# Minibinder design against a Novosphingobium histidine kinase

The target is a histidine kinase from an unclassified Novosphingobium, possibly just one domain of it.

Target sequence: MTLTDSAGNPIEVIVRNVSSRGLSAATSGIPPACNDVIRARMDDGRELWGLVRWVKGNLFGVEFDIRA

Starting minibinder, 93 residues: SREERETRALKRLFLRVAREEGAPNFRVEPLPRVNDELEPGGPYAKLFVGLDERGDLAVVIRIAEGSPEDEIRRVARRVVSAFLAFAADVAAQ

This is the structural model for those sequences.
């Protein structure tokens, strides 16, 4: 799955968990910076925007509000 | 309850996704409240579906060692996308 940071850099990830308030994922590349904005594009073209809340090694967590 | 109905609907949705992607080694299990037993075993991938500690619908994805990468990536992407769409629909109610 590919996420996009605020600079437009792709981040290839495997999602480990997801809920209505956020997700956590592992990347094989460079993880995003804490407090950066992340975009996730769904298969139907909708985009979800979230905030990177933590980074630990190749793992990171994104917070979003699916209602927004 | 409503949460029980939503969880069952998600389980059916994810099983359908796995079938459509041709990934029959994809299991859906209840999300336990606490433990590290969310490790994969056979089959190749497991989805744990239920409520998290905050009471929100959640899915946890665990991938077994040696799983076929292309198959897992296809299903995991669709599962995440399907979950987000479902949760958005639920939130709009």
């Amino acid at each position: 799955m590919t996420l996009t940071d605020s600079a437009g850099n792709p981040i290839e990830v495997i999602v480990r968990n997801v809920s209505s308030r956020g997700l956590s994922a592992a990347t094989s590349g460079i993880p995003p910076a804490c407090n950066d904005v992340i975009r996730a594009r769904m298969d139907d073209g909708r985009e979800l925007w979230g905030l990177v809340r933590w980074v630990k090694g190749n793992l990171f967590g994104v917070e979003f509000d699916i209602r927004a | 309850s409503r949460e029980e109905r939503e969880t069952r609907a998600l389980k059916r949705l994810f099983l359908r996704v796995a079938r459509e992607e041709g990934a029959p080694n994809f299991r859906v299990e209840p999300l336990p409240r606490v433990n590290d037993e969310l490790e994969p075993g056979g089959p190749y991938a497991k989805l744990f579906v239920g409520l998290d500690e905050r009471g929100d619908l959640a899915v946890v994805i665990r991938i077994a060692e040696g799983s076929p990468e292309d198959e897992i990536r296809r299903v995991a992407r669709r599962v995440v996308s399907a979950f987000l769409a479902f949760a958005a629909d639920v939130a709009a109610q």

The binder's third strand pairs with the target through backbone hydrogen bonds, from V59 to target V18 and from I61 to target R16. Its second helix lies against target M1, V15, V18, M42, L48, F64 and I66. Binder D56 and R77 form salt bridges with target R21 and D43, respectively.

All structures and binding outcomes here are computed predictions, not measurements. Each candidate is built on and compared with the reference, the best design up to that point.

## 1. A76N/A88L

Once A76N/A88L is in the sequence, predicted affinity is higher. Both positions lie on the second helix. A76 has no steady contact, whereas N76 rests on target I14 and V15 and hydrogen bonds to the V15 backbone. L88 extends the alanine's contact with target I66 to M42, R46 and L48, a largely nonpolar patch suited to leucine. Either substitution could account for the gain, and this candidate becomes the reference.

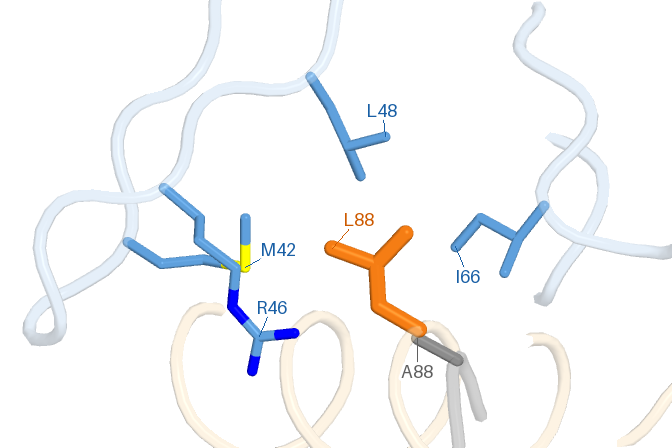
A88L beside target M42, R46, L48 and I66, with the old side chain gray, the new one orange and target residues blue. These views use one predicted model apiece and draw its polar contacts as dashes; the description keeps to bonds found in a majority of the models.

## 2. F83I

For F83I, the prediction is much weaker binding than the reference. On the second helix, F83 covers target V18 and S19, but isoleucine reaches only V18. Binder A58 also loses touch with S19. A shorter, branched side chain probably cannot replace the broad face of the ring, so F83 stays.

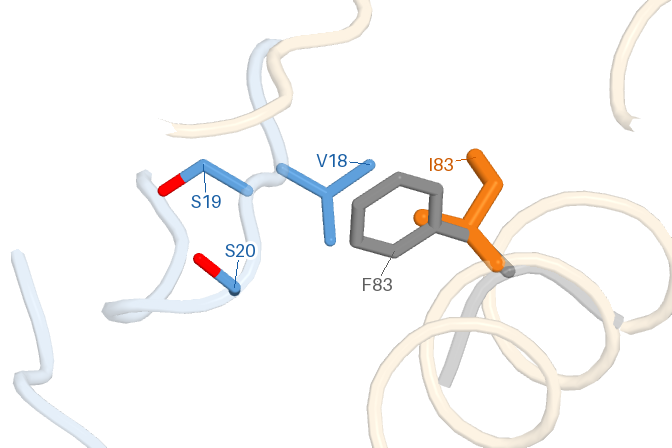
F83I beside target V18, S19 and S20.

## 3. R54N/A87V

Following R54N/A87V, modelled binding is about the same. In a binder loop, N54 removes a positive charge near target R21 but scarcely reaches that residue. On the helix, V87 touches target S20 where alanine touched I66, and binder L88 loses I66 too. Relief of repulsion may offset lost packing, or neither may matter much. The reference is kept.

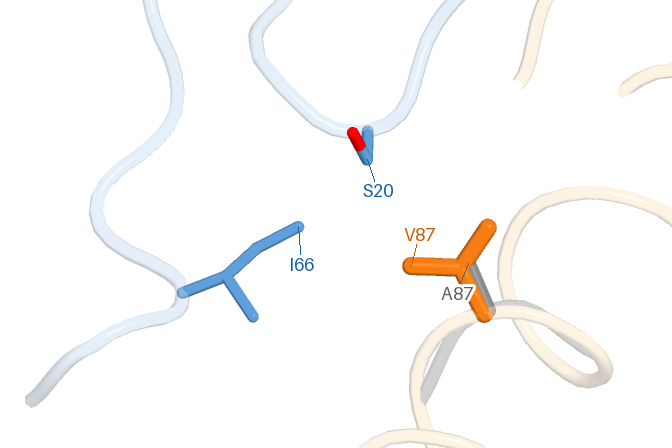
A87V beside target S20 and I66.

## 4. F83L/L84M

With F83L/L84M in place, predicted affinity is far lower. L83 still meets target V18 and S19, and M84 keeps the leucine's partners, target M42, L48 and F64. These contacts do not explain the drop. Losing a flat ring or adding a more flexible chain could spoil the fit, and neither substitution is kept.

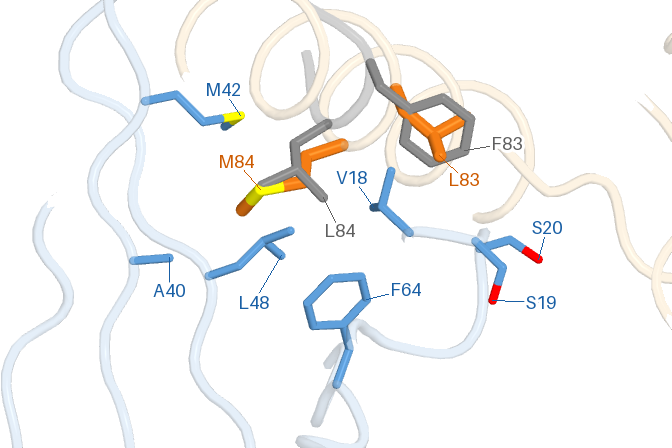
F83L/L84M with target V18, S19, M42, L48 and F64.

## 5. F83Y

F83Y leaves predicted binding essentially level with the reference. Tyrosine preserves the ring against target V18 and S19 and adds a hydrogen bond to the S20 backbone, while binder L57 loses its backbone bond to S20. Trading one bond for another while retaining the ring plausibly explains the tie. F83 remains.

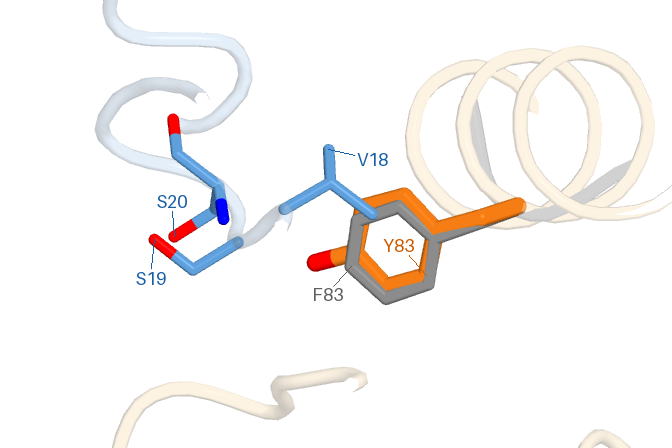
F83Y beside target V18, S19 and S20.

## 6. I72T/V80L

After I72T/V80L, computed binding is largely unaltered. The smaller, polar T72 gives up most of the isoleucine's contact with target I14. Further along the helix, L80 adds target V18 to the valine's partners, M1 and V15, while binder R77 loses its salt bridge to target D43. Gains and losses may cancel, and the reference stands.

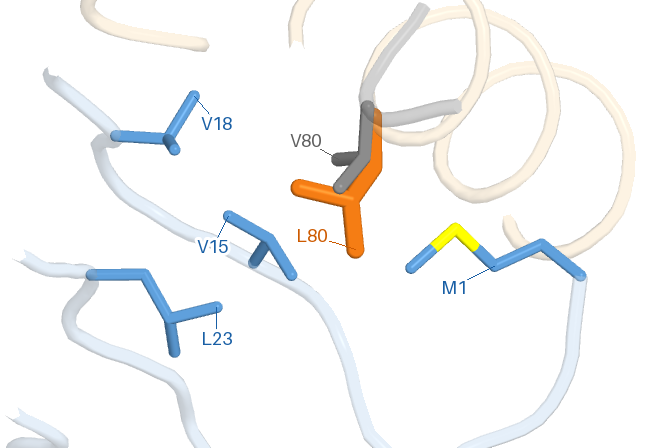
V80L among target M1, V15, V18 and L23.

## 7. E29V/A85S

Once E29V/A85S is introduced, affinity is predicted to rise. Position 29, on the first strand, has no steady target contact as either residue. On the helix, A85 only grazes target M42, D44 and R46, whereas S85 hydrogen bonds to D44 and makes a backbone hydrogen bond with R46. A small hydroxyl suits this polar edge, although an indirect contribution from V29 cannot be excluded. Both are carried forward.

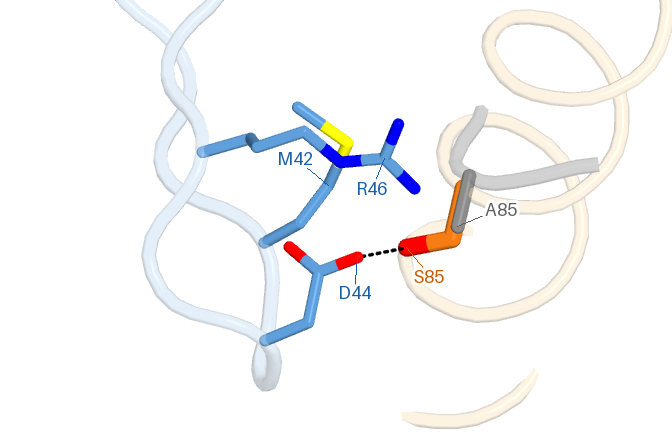
A85S beside target M42, D44 and R46.

## 8. S67V

For S67V, the model calls binding improved over the reference. This loop position makes no steady target contact before or after. Elsewhere, binder R62 regains a hydrogen bond to the backbone of target R16 and binder I72 returns to target I14, while other contacts are lost. The effect seems indirect, perhaps through the loop's shape, and the contacts do not settle it. V67 joins the reference.

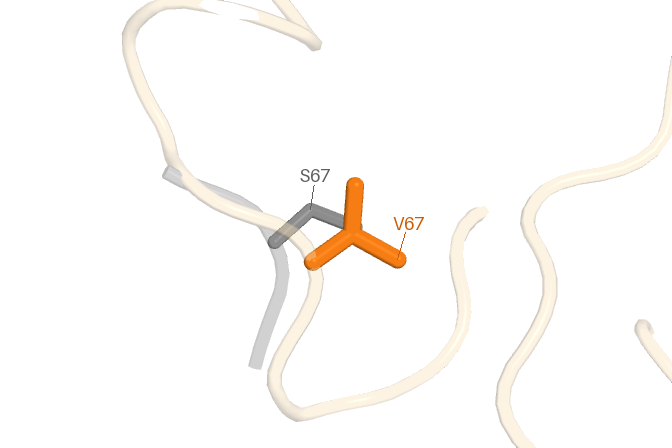
S67V, with no target residue close enough to be drawn.

## 9. N76Y/A91Y

Following N76Y/A91Y, predicted binding is sharply reduced. Y76 retains the asparagine's contacts with target I14 and V15, including the hydrogen bond, but binder I72 loses I14. Near the helix end, Y91 lies against target S20 and R67 instead of I66. One or both rings may be too bulky to seat the helix well. The pair is discarded.

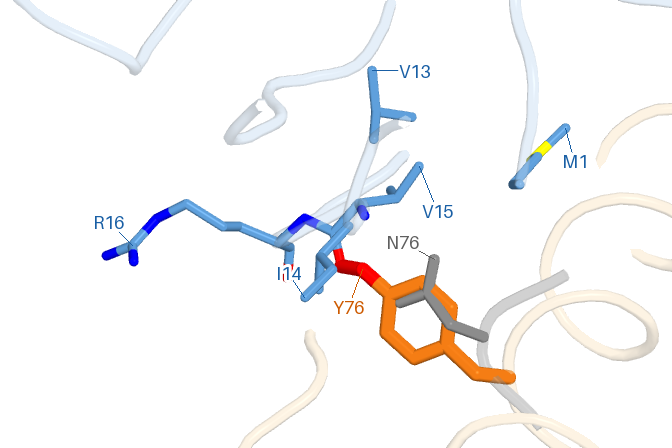
N76Y near target V13, I14, V15 and R16.

## 10. S81Y/S85D

With S81Y/S85D in the helix, expected affinity is lower. Y81 trades the serine's hydrogen bond to the target D43 backbone for one to R41, and leans on target M1 and M42. D85 gains a salt bridge with target R46, but loses the serine's hydrogen bonds and puts a negative charge beside target D44. Repulsion there, or bulk at 81, may outweigh the new contacts. Both serines stay.

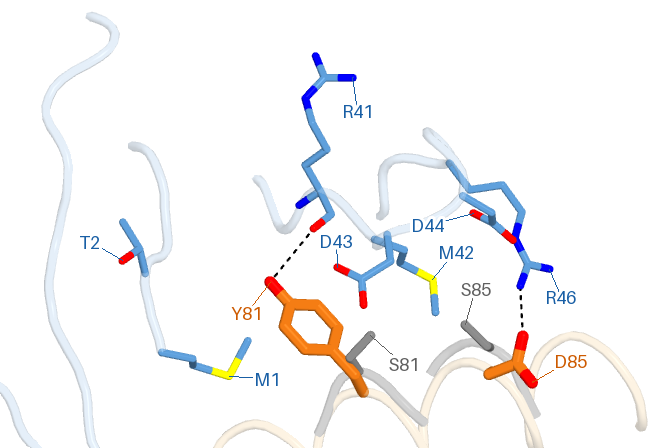
S81Y/S85D with target M1, R41, M42, D43, D44 and R46.

## 11. N76A/L88A

N76A/L88A is predicted to bind far more weakly than the reference. A76 loses the asparagine's hold on target I14 and V15. A88 leaves target M42 and only brushes R46 and I66, and binder A87 and A91 also lose I66. Undoing the first candidate supports the value of that pair without separating its members. N76 and L88 are retained.

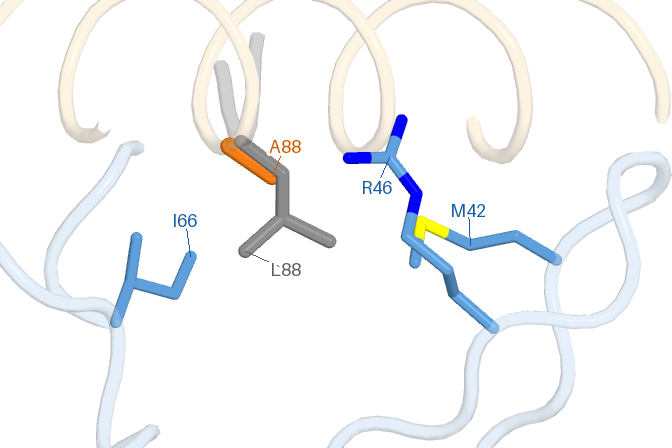
L88A beside target M42, R46 and I66.

## 12. F83H/D89L

After F83H/D89L, modelled binding is greatly reduced. The model cannot place this binder reliably, so its new contacts are unknown. In the reference, F83 covers target V18 and S19, and D89 forms a salt bridge with target R46. Histidine is smaller and more polar than phenylalanine, and leucine cannot pair with a charge, so either could be responsible. Neither is kept.

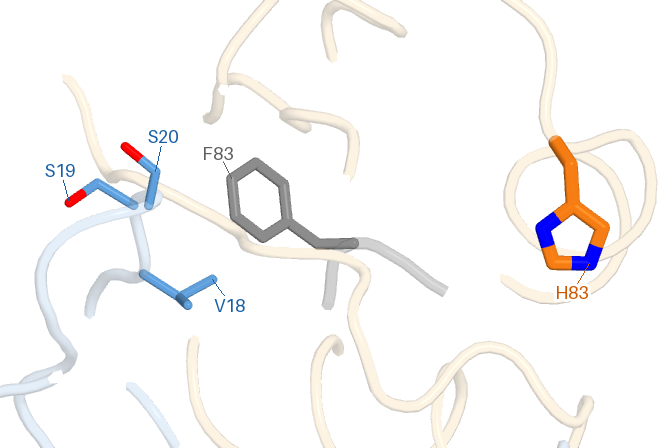
F83H, laid onto the earlier design's pose, beside target V18, S19 and S20.

## 13. R54Y/L57K

Once R54Y/L57K is made, predicted affinity falls. Y54 still lies against target R21, without the arginine's like charge. On the pairing strand, K57 only skims target V18, S19 and S20, as leucine does. The contacts offer no clear cause, though lysine might disturb the binder's own packing. The reference is unchanged.

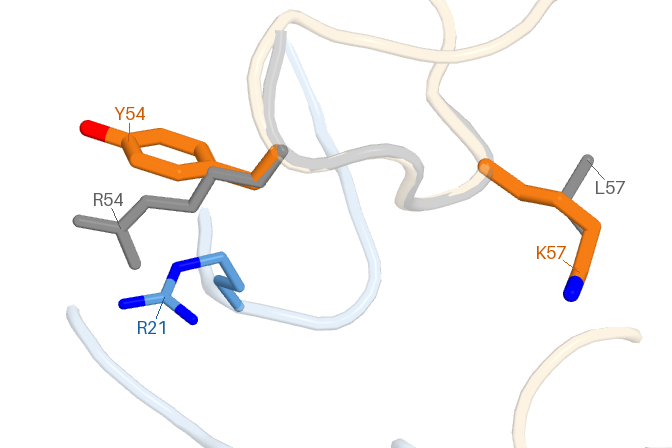
R54Y/L57K with target R21.

## 14. L84F

For L84F, the computed outcome is much weaker binding. Phenylalanine keeps target M42, L48 and F64 and adds V18, L23 and I66. However, binder D56 no longer packs against target R21, and binder R62 loses its hydrogen bond to target R16. The ring probably overfills the pocket and shifts the binder despite touching more residues. L84 stays.

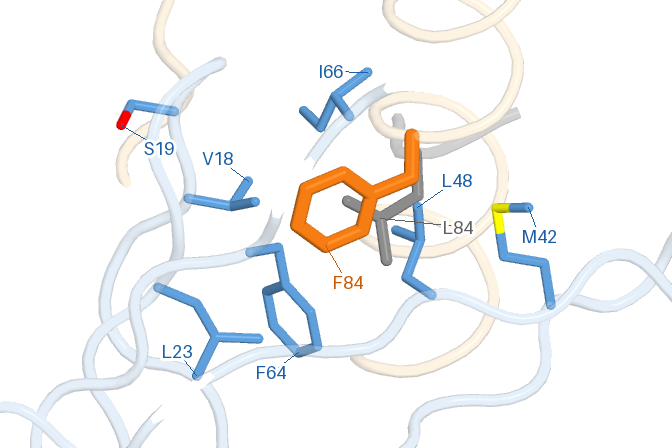
L84F among target V18, L23, M42, L48, F64 and I66.

## 15. S81A/D89T

Following S81A/D89T, predicted binding is reduced. A81 lacks the hydroxyl to bond with the target D43 backbone, and neutral T89 loses the salt bridge to target R46. Binder S85, though unchanged, also loses its bonds to target D44 and R46. This suggests that the polar contacts along the helix support one another. S81 and D89 are kept.

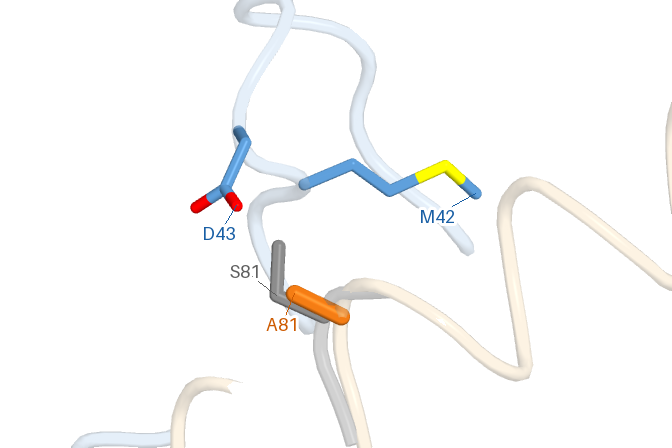
S81A beside target M42 and D43.

## 16. V60Y/V80F

With V60Y/V80F in the sequence, modelled affinity is far lower. On the pairing strand, Y60 touches target N17 just as valine does. On the helix, F80 keeps target V15 but leaves M1 for N17 and V18. As with L84F, binder D56 loses packing with target R21 and binder R62 its bond to target R16, suggesting that added bulk displaces the binder. Neither substitution is adopted.

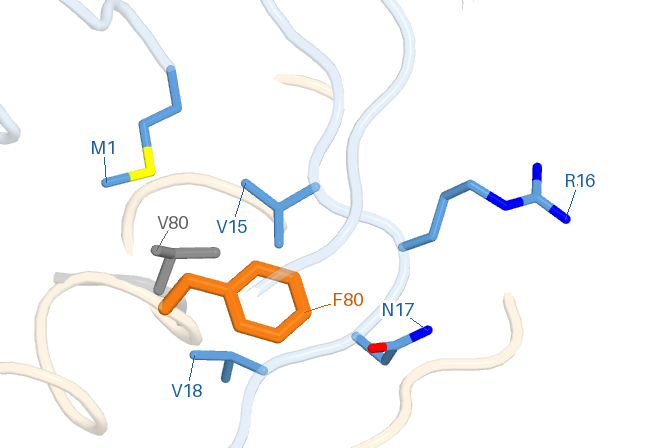
V80F near target M1, V15, N17 and V18.

## The best design

Candidate 8 is the best overall, carrying E29V/S67V/A76N/A85S/A88L. It is predicted to bind far better than the starting design, with a confidently modelled interface.

Final sequence: SREERETRALKRLFLRVAREEGAPNFRVVPLPRVNDELEPGGPYAKLFVGLDERGDLAVVIRIAEGVPEDEIRRVNRRVVSAFLSFALDVAAQ

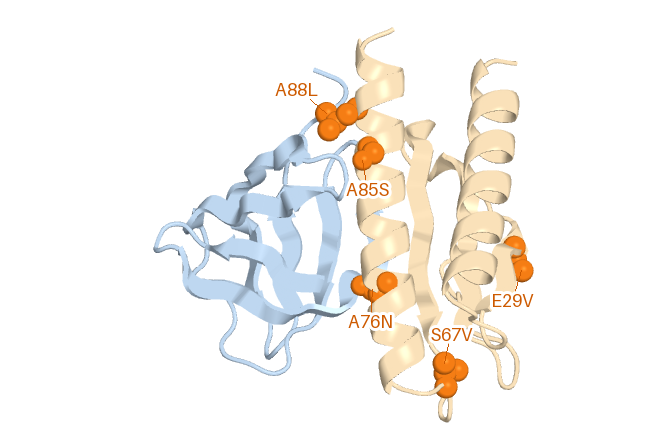
The whole final complex, with the target pale blue, the binder pale orange and side chains that differ from the start as orange spheres.

## What this target wants from a binder

The predictions favor a strand paired with target R16 and V18 through binder 59 and 61, beside a closely fitted helix. On that helix, they favor phenylalanine or tyrosine at 83 over target V18 and S19, and leucine at 84 against target M42, L48 and F64. They also favor N76 at target I14 and V15 together with L88 at target M42, R46 and I66. Position 80 appears to accept valine or leucine.

Along the polar edge, the predictions favor serines at binder 81 and 85 and aspartate at 89, facing target D43, D44 and R46, though these were only varied in pairs. Valine in the binder loop at 67 helps without a steady contact.

They disfavor isoleucine at 83, phenylalanine at 84, and alanines at both 76 and 88. Paired substitutions also caution against leucine or histidine at 83, methionine at 84, a negative charge at 85, and large rings at 60, 76, 80, 81 or 91. Side-chain fit appears to matter more than touching additional target residues.